# Editing a minibinder against RsfS

The target is ribosomal silencing factor RsfS from Halodesulfovibrio.

Target sequence: MIGKIEKKYSTVSSQEKVAKIIEWLEAKKASDVVVLDLEGVNAFTDAVVIATAKSVRQAKALADEVSMRAKGENYEHMRVEGKDNAQWVLVDLNDVIVNIFQEDVRDSFNLESLWADAKVLYKSEAE

Starting binder sequence: SKMIQGFYNFAKQLYNLARRQIKQEKSSKKKLKIVRKAEKVLRKIVKKLEEKSDDKESIEAVKKFIDEKIEELRKLARQ

All structures and binding outcomes here are computational estimates, and none has been measured.

## Variant 1

Q: With the starting binder as the reference, what does editing glycine 6 to asparagine do?

A: Computed binding goes down. Gly6, in the binder's first helix, only grazes target Trp88, and the asparagine variant cannot be placed with confidence. There may be little room for a side chain here.

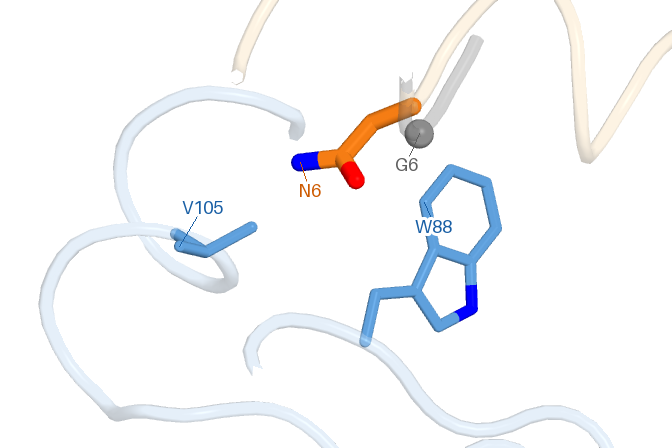
Glycine 6 to asparagine near target Trp88 and Val105, with the old residue gray, the new one orange and the target's residues blue. Dashes in these pictures mark polar contacts in a single prediction; only those that persist from model to model count as bonds in the text.

## Variant 2

Q: How does lysine 44 to leucine fare in the binder's second helix?

A: It scores far below the reference. Lys44 rests against target Leu114 and hydrogen bonds to its backbone. Leucine's side chain cannot make that bond, a plausible cause of the drop, though the variant has no reliable pose to check.

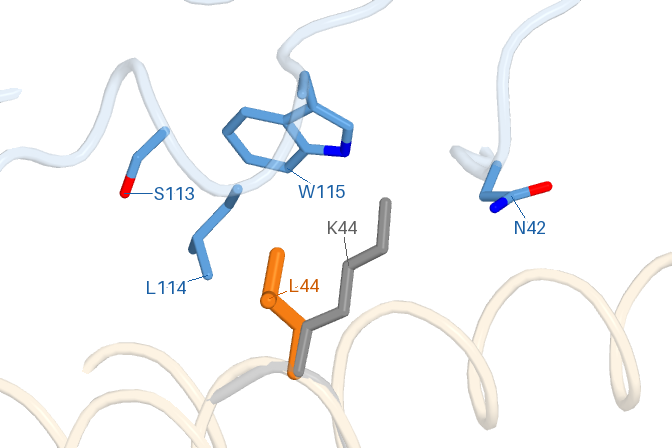
Lysine 44 to leucine, overlaid on the reference pose, near target Ser113, Leu114 and Trp115.

## Variant 3

Q: What happens when the first helix's phenylalanine 10 changes to isoleucine?

A: The edit is predicted to diminish binding. Phe10 nestles among target Trp88, Leu90, Leu111, Leu114 and Trp115. Isoleucine keeps Trp88 and Leu111 and adds target Phe109 but loses the rest, while binder Gln13 leaves target Arg79. The smaller, branched side chain probably underfills this hydrophobic pocket.

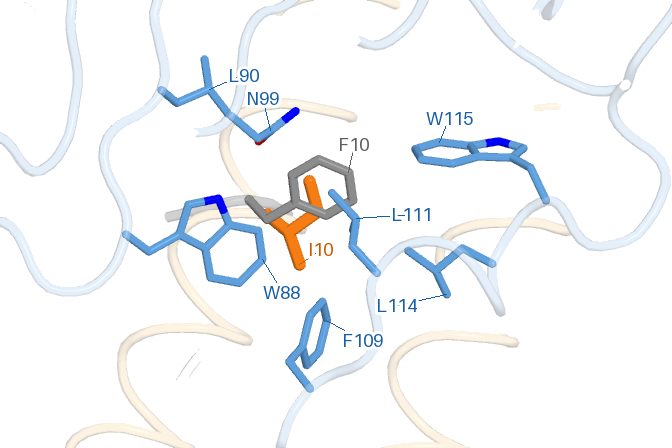
Phenylalanine 10 to isoleucine among target Trp88, Leu90, Phe109, Leu111, Leu114 and Trp115.

## Variant 4

Q: What about lysine 44 to isoleucine?

A: This is a much poorer predicted binder than the reference, and its placement is uncertain. Like leucine, isoleucine has no side-chain donor for the backbone of target Leu114, suggesting that hydrophobic contact alone is not enough here.

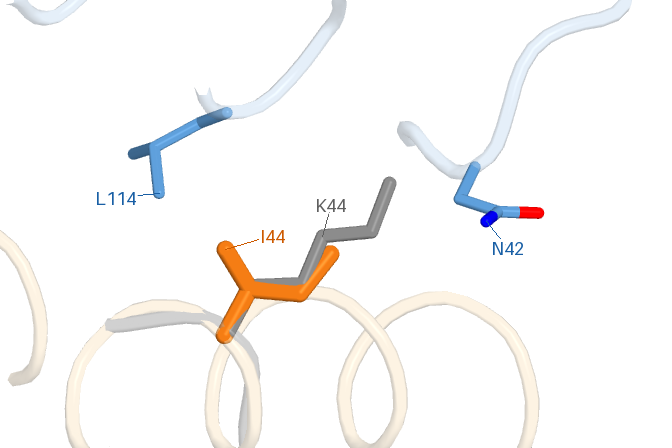
Lysine 44 to isoleucine, superimposed on the reference pose, beside target Asn42 and Leu114.

## Variant 5

Q: Elsewhere on the second helix, what comes of lysine 37 to leucine?

A: Computed binding falls sharply. Lys37 lies against Asn42 in a target loop, and no dependable arrangement emerges with leucine. That loop may prefer a polar neighbor, although the contacts alone do not explain so large a loss.

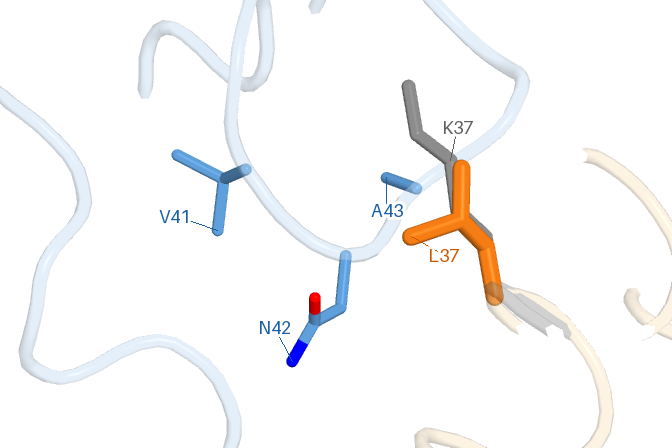
Lysine 37 to leucine, laid over the reference pose, by target Val41, Asn42 and Ala43.

## Variant 6

Q: How does the neighboring edit, alanine 38 to methionine, compare?

A: It scores below the reference. Both residues touch target Phe44, but with methionine present, binder Ala18 loses its own contact with that ring. The longer side chain may disturb how Phe44 fits against the two helices.

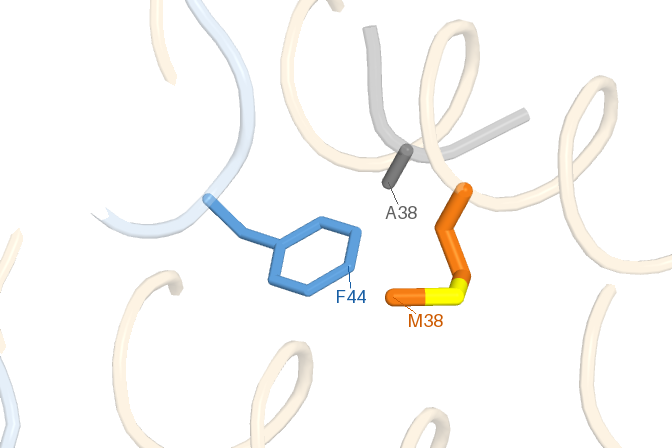
Alanine 38 to methionine next to target Phe44.

## Variant 7

Q: Back on the first helix, what does glycine 6 to phenylalanine do?

A: It is predicted to destabilize the complex severely. Glycine sits just within reach of target Trp88, while the new ring's position is unresolved. With asparagine unfavorable and the bulkier phenylalanine more so, crowding is a reasonable inference.

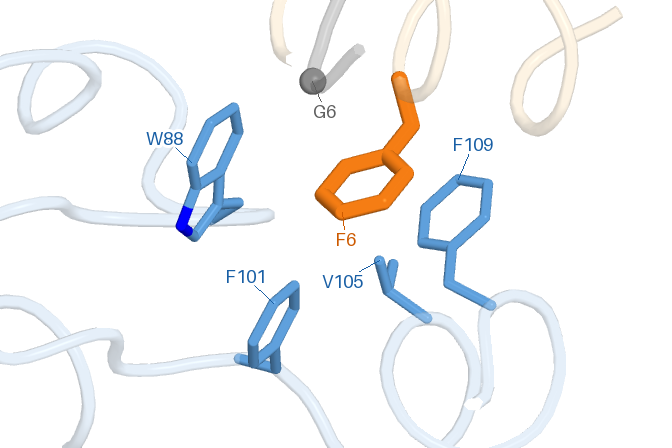
Glycine 6 to phenylalanine near target Trp88, Phe101, Val105 and Phe109.

## Variant 8

Q: What follows from lysine 2 to tyrosine, at the start of the first helix?

A: Computed binding goes up, and this variant becomes the reference. Lys2 touches only target Gln87, whereas tyrosine also reaches target Val105 and Phe109. Binder Met3 gains contact with target Ser108, though binder Gln21 loses its hydrogen bond to the backbone of target Phe44. The aromatic ring's broader packing may outweigh that loss.

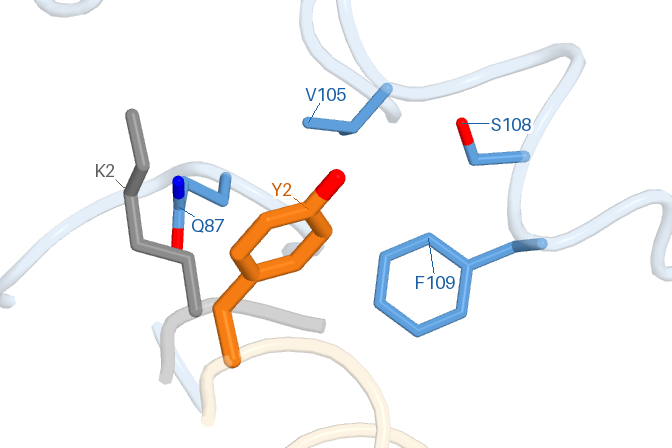
Lysine 2 to tyrosine with target Gln87, Val105, Ser108 and Phe109.

## Variant 9

Q: What does reversing a charge, lysine 37 to aspartate, do?

A: It is predicted to boost binding and is carried forward. In the reference, Lys37 lies along target Val41, Asn42 and Ala43. Aspartate instead hydrogen bonds to the Ala43 backbone and touches target Phe44, as binder Ile34 now does too. A short hydrogen bond acceptor seems to suit this loop, offering polarity that leucine lacks.

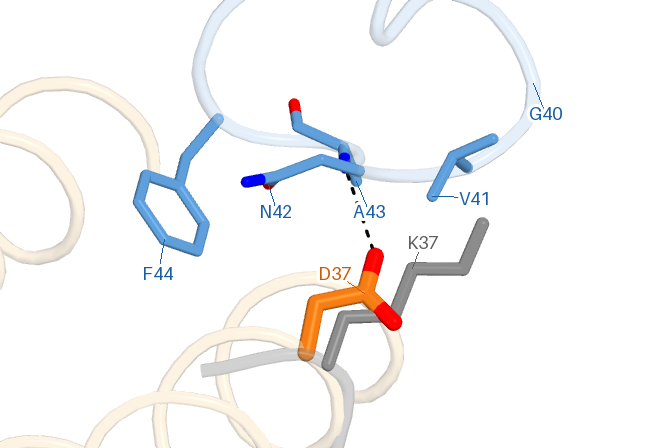
Lysine 37 to aspartate beside target residues Gly40 through Phe44.

## Variant 10

Q: What is the effect of phenylalanine 7 to alanine in the first helix?

A: The variant scores above the reference and replaces it. Alanine retains the contacts with target Trp88 and Phe109. Nearby, binder Tyr2 trades target Val105 and Phe109 for Asn85, binder Gln5 hydrogen bonds to that same asparagine, and binder Asn9 meets target Glu81. Removing the ring may let the helix settle more comfortably.

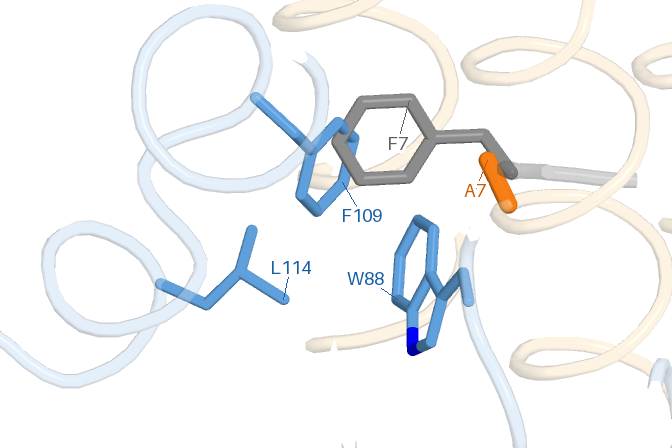
Phenylalanine 7 to alanine near target Trp88, Phe109 and Leu114.

## Variant 11

Q: Does methionine 3 to isoleucine, one turn earlier, change anything?

A: Computed binding holds about steady, so the reference stays. Met3 touches target Ser108 and Phe109, while isoleucine keeps only Phe109, and binder Leu17 parts from target Ile97. Either hydrophobic side chain appears adequate against the Phe109 ring.

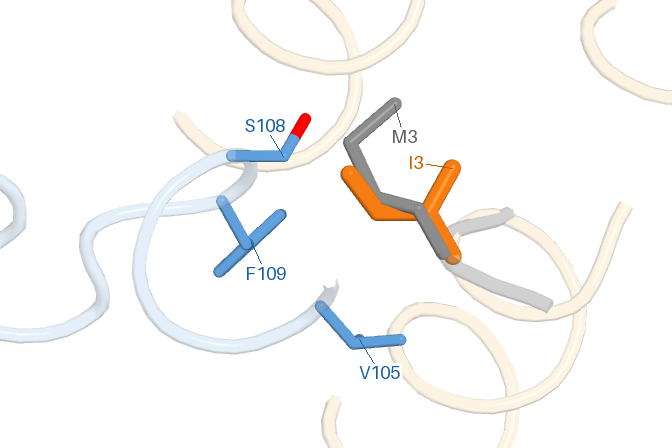
Methionine 3 to isoleucine by target Val105, Ser108 and Phe109.

## Variant 12

Q: Late in the first helix, how does arginine 20 to asparagine fare?

A: It scores about level with the reference and is not kept. Arg20 leans on target Met78 and forms a salt bridge with target Asp92, whereas asparagine merely brushes Met78. Binder Leu17 also loses target Phe44, but binder Gln13 gains a hydrogen bond to Asp92, which may compensate.

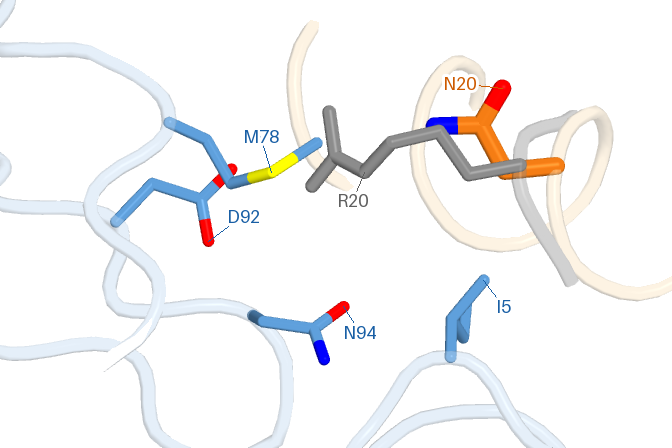
Arginine 20 to asparagine near target Met78, Asp92 and Asn94.

## Variant 13

Q: What happens on removing a side chain, with glutamine 5 to glycine?

A: Predicted binding is essentially unchanged, and Gln5 stays. Its hydrogen bond to target Asn85 disappears, and glycine makes no lasting contact. That bond probably contributes little, as is common when water can satisfy both partners.

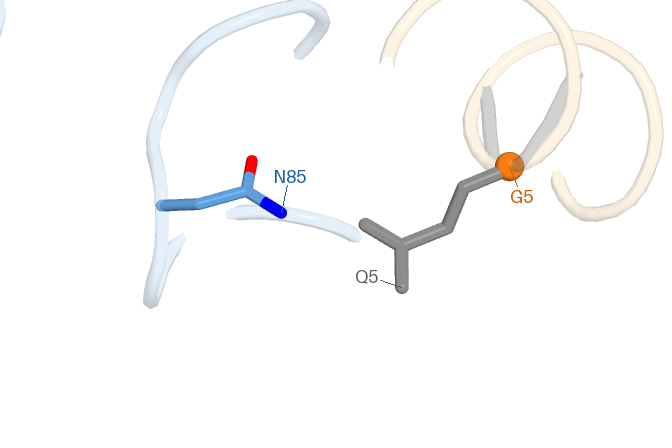
Glutamine 5 to glycine beside target Asn85.

## Variant 14

Q: How does the second helix respond to lysine 48 to glutamate?

A: The variant is a comparable predicted binder, leaving the reference in place. Both residues touch target Phe109 and hydrogen bond to target Ser113. A bond to the target backbone moves from Phe109 to Asn110, and binder Gln13 loses target Leu90. Hydrogen bonding may matter more here than the sign of the charge.

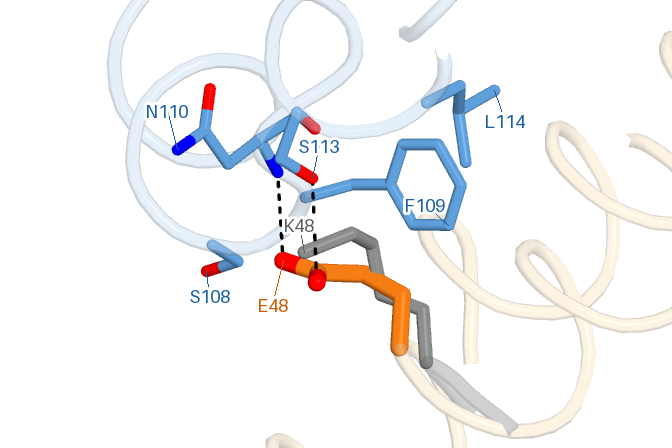
Lysine 48 to glutamate with target Phe109, Asn110 and Ser113.

## Variant 15

Q: What does valine 41 to lysine do, midway along the binder's second helix?

A: It is predicted to diminish binding greatly. Valine sits against target Leu114 and Trp115; lysine touches target Phe44 and Trp115 and hydrogen bonds to the Leu114 backbone. Binder Gln13 and Gln21 gain contacts, but binder Leu17 loses target Asn94, binder Ile34 loses Phe44, and binder Asp37 loses its bond to target Ala43. Placing a charge among hydrophobic residues likely costs more than the new interactions return.

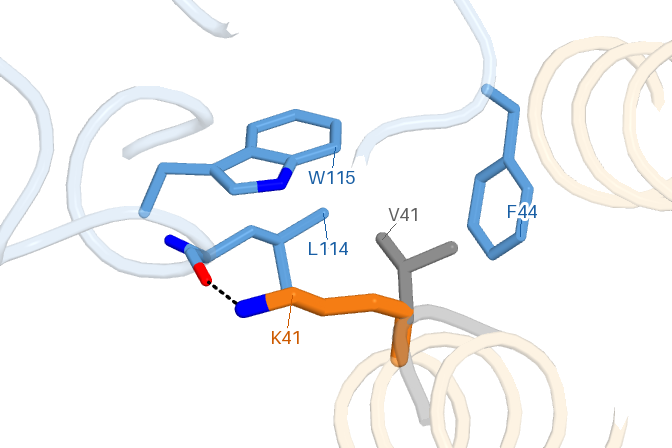
Valine 41 to lysine among target Phe44, Leu114 and Trp115.

## Variant 16

Q: Toward that helix's end, what about lysine 52 to serine?

A: Computed binding barely moves, and the edit is not adopted. Lysine rests against target Ser108, while serine hydrogen bonds to its backbone, apparently an even exchange.

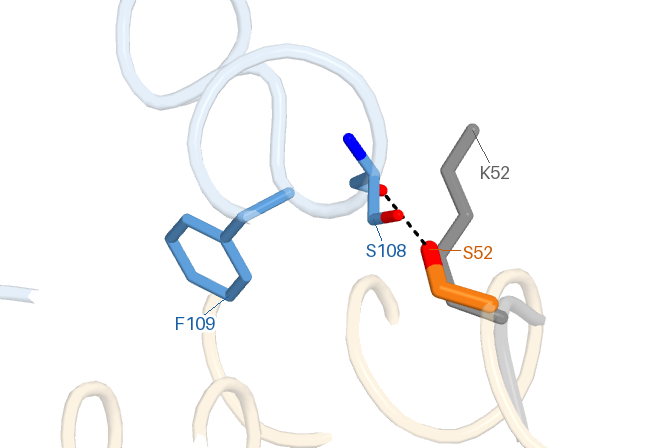
Lysine 52 to serine near target Ser108 and Phe109.

## Variant 17

Q: How does binder valine 41 to leucine compare?

A: It scores about the same as the reference, which stands. Leucine preserves the packing with target Leu114 and Trp115, although binder Phe10 and Lys44 no longer pack against Leu114, and binder Leu14 leaves target Phe44. The site seems to tolerate a little extra bulk far better than a charge.

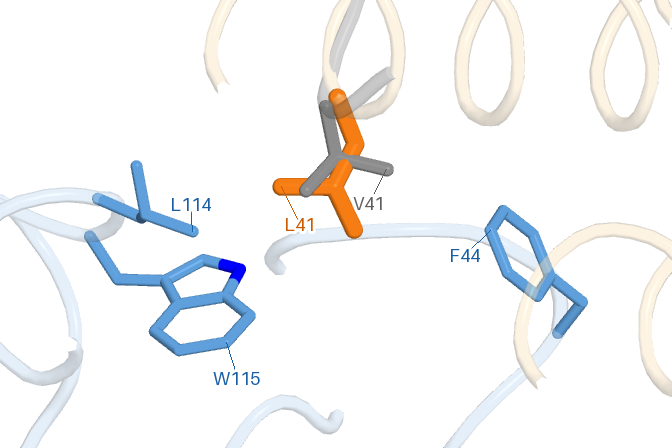
Valine 41 to leucine beside target Phe44, Leu114 and Trp115.

## Variant 18

Q: What comes of lysine 44 to tyrosine?

A: The complex is predicted to be about as stable, and Lys44 is retained. Tyrosine still touches target Leu114 but hydrogen bonds to the target backbone at Phe109 and Asn110 instead. Binder Val41 gains target Phe44, while binder Ala7 loses target Trp88 and binder Phe10 loses target Leu111 and Leu114. Unlike leucine and isoleucine, tried on an earlier reference, tyrosine has a polar tip, which may explain why it is tolerated.

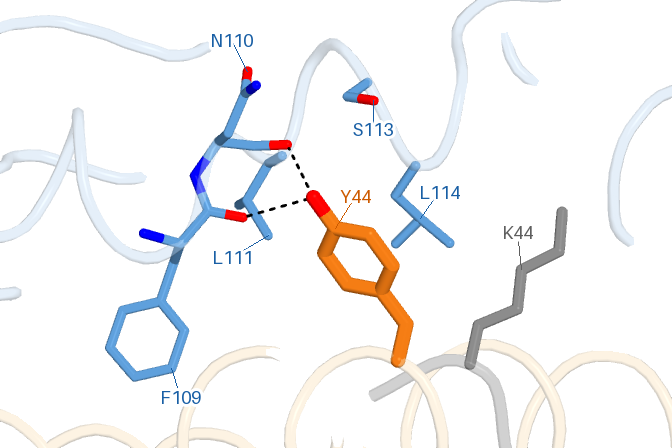
Lysine 44 to tyrosine near target Phe109, Asn110 and Leu114.

## Variant 19

Q: What does glutamine 13 to valine do in the middle of the first helix?

A: It is predicted to stabilize the complex and is kept. Gln13 touches only target Leu90, while valine fits against target Leu90, Asp92 and Ile97, though binder Ala7 loses target Trp88. A compact nonpolar side chain probably matches the leucine and isoleucine on these strands better.

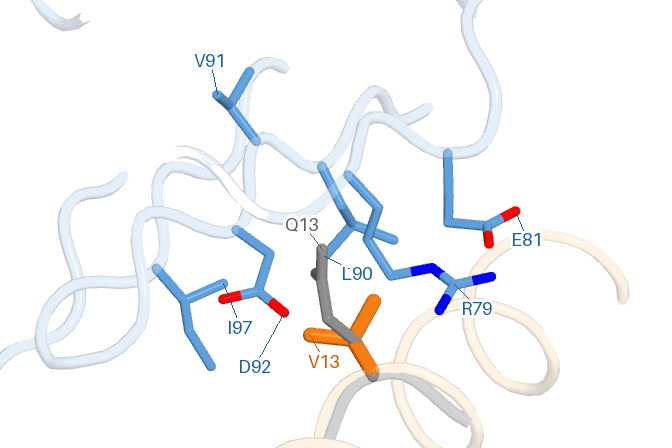
Glutamine 13 to valine with target Leu90, Asp92 and Ile97.

## What the predictions favor

The best design combines lysine 2 to tyrosine, phenylalanine 7 to alanine, glutamine 13 to valine and lysine 37 to aspartate. It is a far better predicted binder than the start, with a confidently modelled interface.

Final sequence: SYMIQGAYNFAKVLYNLARRQIKQEKSSKKKLKIVRDAEKVLRKIVKKLEEKSDDKESIEAVKKFIDEKIEELRKLARQ

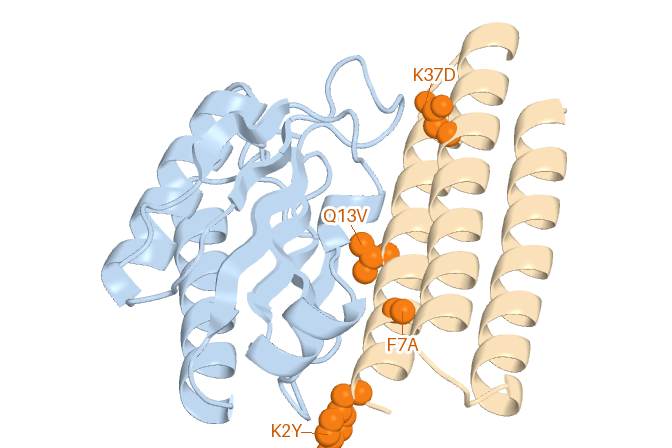
The final complex, with the target pale blue, the binder pale orange and side chains that differ from the start as orange spheres.

The predictions favor a hydrophobic center. Binder Phe10 fills the pocket formed by target Trp88, Leu90, Leu111, Leu114 and Trp115, supported by valine at binder position 13 and valine or leucine at 41. Binder Leu14, Leu17, Ala18, Ile34 and Ala38 gather around target Phe44, while Tyr2 extends the binder's reach to target Asn85 and Gln87.

Around that center, they favor polar side chains that reach the target's backbone: aspartate at binder position 37, and lysine or tyrosine at 44. Small residues do best at 6, 7 and 38, while positions 3, 5, 20, 48 and 52 each tolerate the one alternative tried.

For predicted binding, the choices to avoid are added bulk at binder positions 6 and 38, isoleucine in place of Phe10, a lysine charge at 41, and purely aliphatic side chains at 37 or 44.